Biochemist: What are the two sequences?

Structural biologist: The target is N-acetylglutamate synthase from Ruminiclostridium herbifermentans, possibly just one domain: MEKELQQTAFKYDGKKFAIKNNTDNGEVSVDTIFVYHQNESIIWAEYSGGDIIKGNLLGNVNTDFTLDFFYHHINIDGKIRIIGKCHSVPVITSDNKLELHEDCQWLNGDKTRGKSILYKIL

The starting binder is a nanobody: QVQLVQSGGGLVQAGGSLRLSCAASVRVNSLLLIGWYRQAPGKQRELVADIEHDGDTNYADSGKGRFTISRDNAKNTVYLQMNRLKPEDTAVYYCHAVNARRGPKTAWGQGTQVTVSS

Structure prediction before any mutation:
Amino acid sequence: MEKELQQTAFKYDGKKFAIKNNTDNGEVSVDTIFVYHQNESIIWAEYSGGDIIKGNLLGNVNTDFTLDFFYHHINIDGKIRIIGKCHSVPVITSDNKLELHEDCQWLNGDKTRGKSILYKIL
Amino acid sequence: QVQLVQSGGGLVQAGGSLRLSCAASVRVNSLLLIGWYRQAPGKQRELVADIEHDGDTNYADSGKGRFTISRDNAKNTVYLQMNRLKPEDTAVYYCHAVNARRGPKTAWGQGTQVTVSS
């Protein structure tokens, strides 16, 4: 069977991330845990913790290893945030730790933008 | 700007073994990943194996069980040990790395021919 061209060497599958810092108006916090899954160029994750009861993201791993995805979640107050988008950039820090540097925007409501940094949990 | 210098390769009979080497200009554990792709004539370049910054390894199905990727952080070098080689493993093998200090940047080695004769 001949495979289609998509040579994503880096794999997000099975990785867990937490928030290092967050400058947006988002509801995620240092207590929110993201569990990533990947099949080929398709990425998805579940997240919860802190003020998040349940969240999901779905999108793609780009050929430059960045991510583009959409996300939604339900807060502890029962409020549903319907859809945001995010561009996520992997960064290796000076002490050789993996971070995701993210630029996100809600696509509904006031369309606020935010930035966050996630770090890989051991 | 990561420089990747490959060595190894050559002609080998089917069933034989080869070890490919790739020396990097930076510490290999500071890269998001480093590893090997290959390209046979008329085919697209495909992943063979890579190793992530924390040591996790990934293998393509075509070489799984026969190929082993490893690294020597002290020598800034990654190795691909290829055992039980088949004619279909004939290709140019490229070292590949991603430096993600300031967002991901890809680097490629010069390529090494591996020819497996039947």

Numbering is sequential along each chain, with no antibody scheme. Every structure and binding outcome here is computed, not measured.

Biochemist: Where does the nanobody sit?

Structural biologist: On a target loop bearing Ala9 and Phe10, and on strands bearing Lys15, Phe65, Pro90 and Ile92. Each design is compared with the reference, the best so far, initially this nanobody.

Biochemist: Would the R27Y design outcompete the reference?

Structural biologist: Probably not; they are predicted to be evenly matched. Neither arginine nor tyrosine at this CDR1 position touches the target consistently.

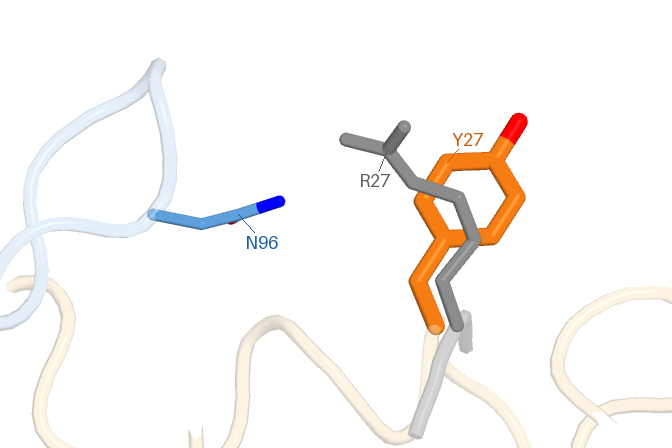
R27Y near target Asn96, with the old side chain gray, the new one orange and target residues blue. The close-ups each come from a single predicted structure, whose polar contacts are dashed; the description keeps to bonds found in a majority of the models.

Biochemist: I'm worried L31R/L33Y might wreck binding. Should I be?

Structural biologist: Yes, predicted binding is far worse, with no reliable placement. In CDR1, Leu31 only grazed target Ile92, while Leu33 nestled against target Ala9, Phe10 and Phe65. Tyrosine may be too bulky there, but either mutation could be responsible.

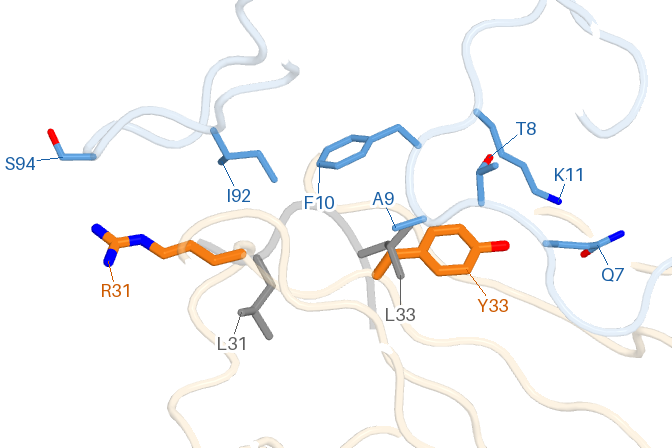
L31R/L33Y with target Gln7 through Lys11, Ile92 and Ser94.

Biochemist: Which way, if any, would R101K move binding?

Structural biologist: It stays put in the predictions. Arg101 in CDR3 hydrogen-bonds to target Asn96 and the Thr93 backbone; lysine merely brushes target Val91 and Ile92. Those bonds seem dispensable, at least with the positive charge retained.

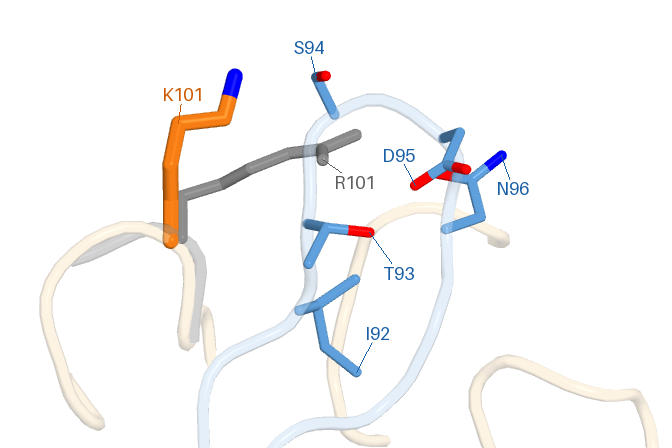
R101K beside target Ile92 through Asn96.

Biochemist: Does S30T/R101W disrupt association?

Structural biologist: Yes, severely: no convincing complex is predicted. Ser30 in CDR1 only skimmed target Ile92 and Asn96. Replacing flexible, charged Arg101 with a rigid aromatic may be the larger disturbance, though neither mutation is isolated.

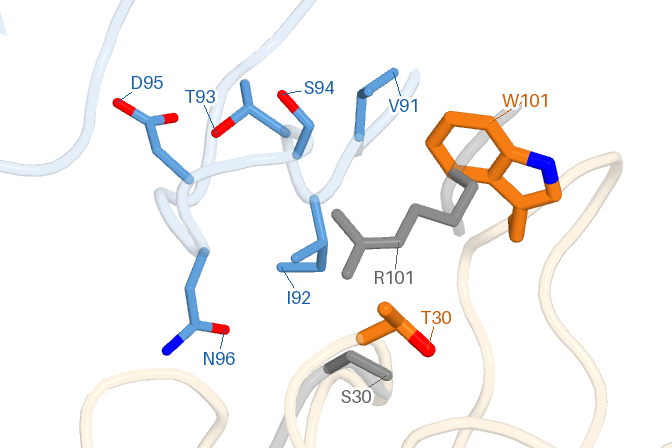
S30T/R101W with target Val91 through Asn96.

Biochemist: Tell me plainly whether N58L/V98T helps or harms.

Structural biologist: Neither, by prediction. In CDR2, Leu58 rests against target Ala9 and Lys11, which asparagine scarcely reached. In CDR3, Thr98 meets target Phe65 as the similarly shaped valine did. The added contact brings no net gain.

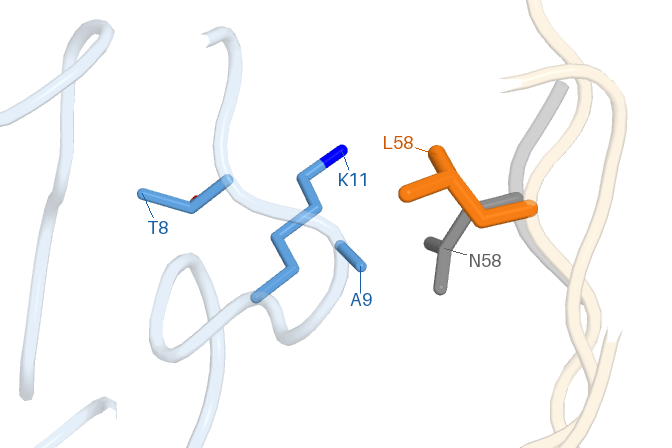
N58L beside target Thr8, Ala9 and Lys11.

Biochemist: Is the binder improved by E52Q?

Structural biologist: Yes, predicted binding improves, and this becomes the reference. Glu52 in CDR2 lay against target Phe10 and formed a salt bridge with Lys15. Glutamine keeps the Phe10 contact, leans on target Lys11 and hydrogen-bonds to its backbone. Meanwhile, binder Asp54 switches from target Lys120 to Lys15. An amide can donate hydrogen bonds as well as accept them, which may suit this spot while the neighbor handles the charge.

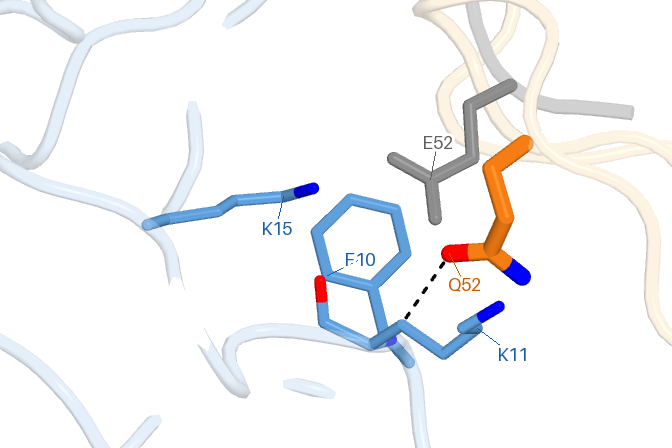
E52Q with target Phe10, Lys11 and Lys15.

Biochemist: Would L32R/R101H beat that reference?

Structural biologist: No, it is predicted to lose badly, finding no dependable pose. Leu32 in CDR1 sat among target Phe10, Pro90 and Ile92, and Arg101 had come to lie against target Ser94. Burying a charge in that hydrophobic patch is probably costly, though His101 could contribute.

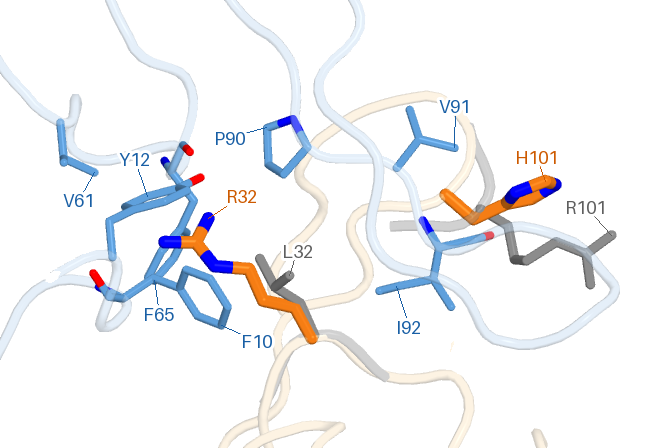
L32R/R101H laid onto the earlier design's pose, with target residues including Phe10, Phe65, Pro90 and Ile92.

Biochemist: Should I worry about T57G/T106S?

Structural biologist: No, it is expected to enhance binding, and both mutations join the reference. Position 57 in CDR2 loses a faint touch on target Lys11, while 106 in CDR3 grazes target Phe65 before and after. Binder His53 gains contact with target Phe10, but these small shifts don't clearly explain the improvement or single out either mutation.

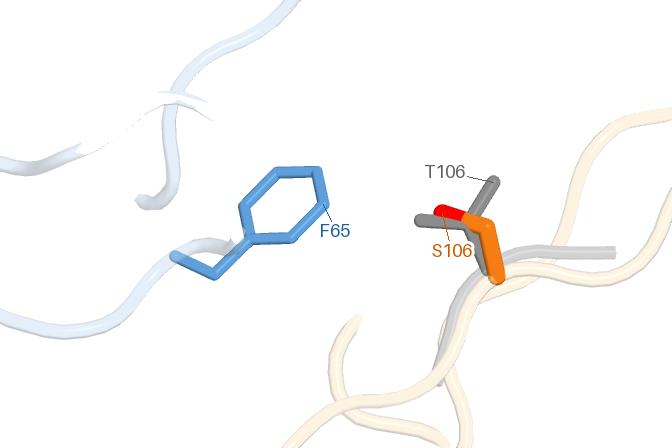
T106S beside target Phe65.

Biochemist: In what direction would D50G/R101N move binding?

Structural biologist: Sharply downward, in the predictions. In the reference, Asp50 in CDR2 hydrogen-bonds to target Thr8, which glycine has no side chain to do. Asn101 loses arginine's contact with target Ser94. Binder Leu33 and Tyr37 also trade Thr8 for its neighbors, suggesting the target loop slips. Either mutation could drive the loss.

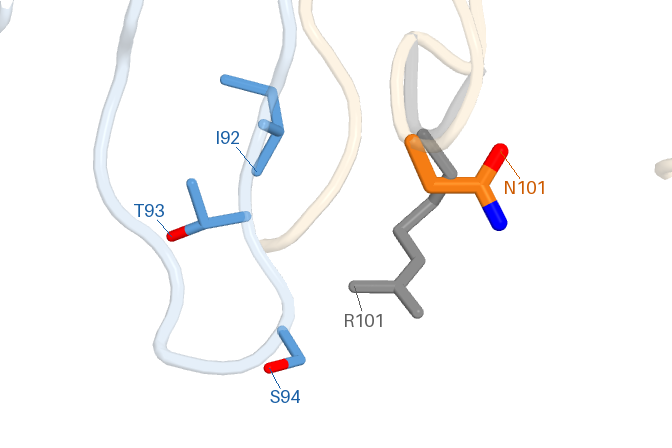
R101N with target Ile92, Thr93 and Ser94.

Biochemist: Does N29S/A100G disrupt association?

Structural biologist: Yes, modelled association is far weaker. Ser29 in CDR1 gains a hydrogen bond to target Asn96, and Gly100 in CDR3 keeps alanine's backbone bond with target Ile92. Yet binder Leu32, Leu33 and Gln52 lose contact with target Phe65, Thr8 and Phe10, respectively. Glycine may loosen CDR3, but its effect isn't isolated.

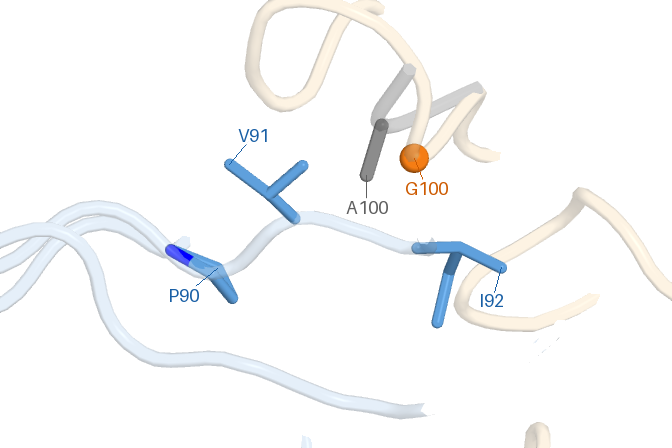
A100G beside target Pro90, Val91 and Ile92.

Biochemist: Plainly, does S30N help or harm?

Structural biologist: Neither, really; predicted binding holds. Like serine, asparagine only skims target Ile92 and Asn96, so this edge position apparently accepts either small polar residue.

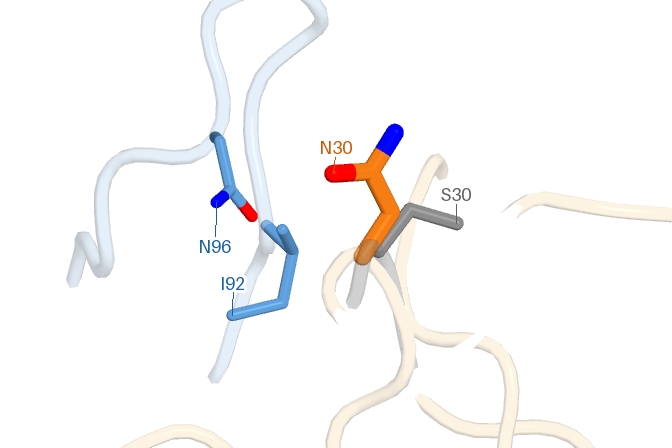
S30N near target Ile92 and Asn96.

Biochemist: Is the binder improved by L33G?

Structural biologist: It appears not; predicted binding worsens. Leu33 lies against target Thr8 and Phe10 in the reference, and glycine offers nothing in its place. Neighboring Leu32 also loses target Phe65 and Ile92, so the hydrophobic center seems to loosen.

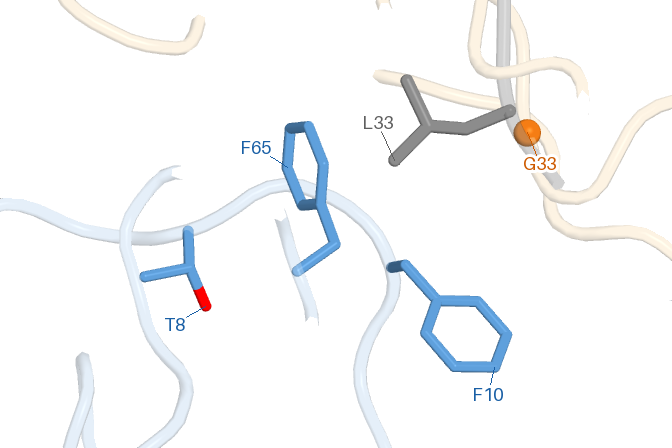
L33G with target Thr8, Phe10 and Phe65.

Biochemist: Would L33A outcompete the reference?

Structural biologist: No, it too is predicted to lose. Alanine just brushes target Ala9, and binder Tyr37, Leu47 and Asp50 all let go of target Thr8. Leucine's reach probably helps seat that loop, and a methyl group falls short.

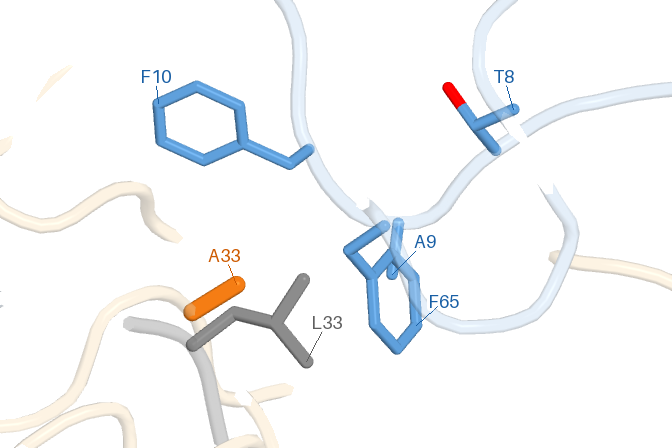
L33A with target Thr8, Ala9, Phe10 and Phe65.

Biochemist: I'm worried D54W might wreck binding. Should I be?

Structural biologist: Yes, the predicted loss is large. Tryptophan lies against target Lys15 and Lys120 but gives up aspartate's salt bridge to Lys15. Near two lysines, negative charge seems to be worth more than added surface.

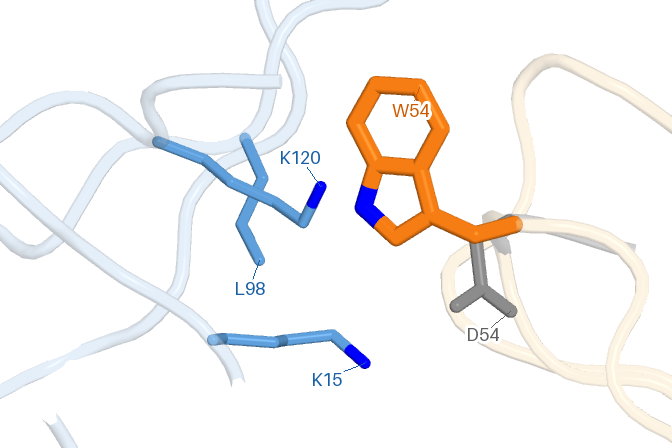
D54W with target Lys15, Leu98 and Lys120.

Biochemist: Which way would H53N/R102E move binding?

Structural biologist: Downward, as modelled. His53 in CDR2 touches target Phe10 and Ile92; asparagine keeps only Ile92, and several binder contacts with target Thr8 disappear. Position 102 in CDR3 has no lasting contact either way. Losing the ring may be the cause, though the charge reversal could matter too.

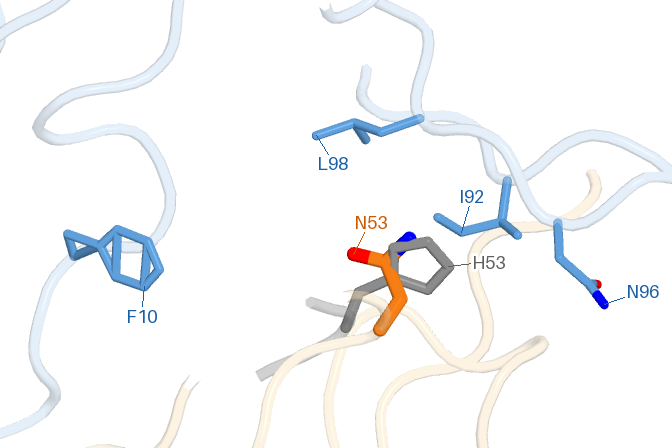
H53N with target Phe10, Ile92, Asn96 and Leu98.

Biochemist: Does D54K disrupt association?

Structural biologist: Yes, it is predicted to be far worse, with no trustworthy binding position. A positive charge replaces the partner of target Lys15 and probably repels it. Together with tryptophan's result, that argues for an acid here.

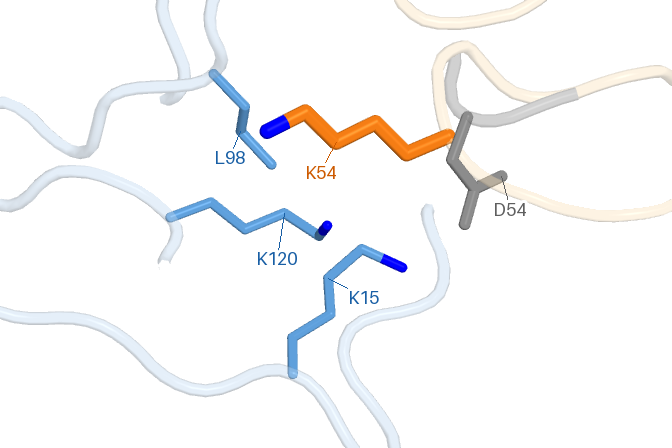
D54K laid onto the earlier design's pose, with target Lys15, Leu98 and Lys120.

Biochemist: Which design comes out best overall?

Structural biologist: E52Q/T57G/T106S, predicted to bind far better than the start, with a confidently modelled interface: QVQLVQSGGGLVQAGGSLRLSCAASVRVNSLLLIGWYRQAPGKQRELVADIQHDGDGNYADSGKGRFTISRDNAKNTVYLQMNRLKPEDTAVYYCHAVNARRGPKSAWGQGTQVTVSS

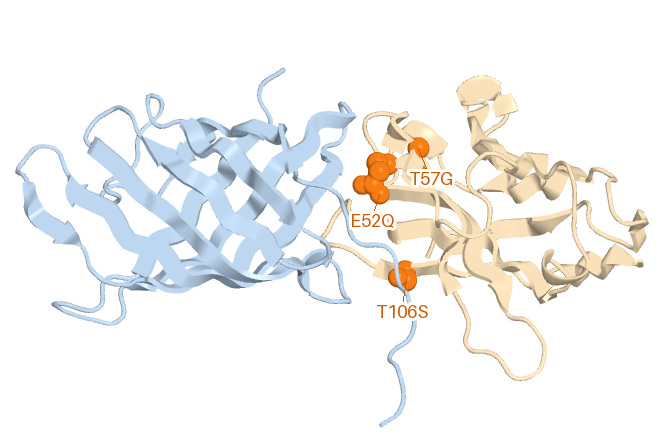
The final complex, with the target pale blue, the binder pale orange and side chains differing from the start as orange spheres.

Biochemist: So what does this target want from a binder?

Structural biologist: The predictions favor a hydrophobic center with polar partners around it. Binder Leu32 covers target Phe10, Phe65, Pro90 and Ile92, supported by Leu33, the His53 ring, Val98 and Pro104. Binder Tyr37, Leu47, Asp50 and Asn58 hold the target loop around Thr8 with hydrogen bonds, and Ala100 pairs backbone to backbone with target Ile92.

The clearest predicted preferences in the binder are leucine at 33, glutamine over glutamate at 52, and aspartate at 54 facing target Lys15. Gly57 and Ser106 are favored as a pair, while 27, 30 and 101 tolerate tyrosine, asparagine and lysine, respectively. Avoid shrinking 33 or putting an aromatic or positive residue at 54. On weaker evidence from paired mutations, also avoid charge at 32, extra bulk at 33, glycine at 50 or 100, and losing the ring at 53 or the long basic side chain at 101.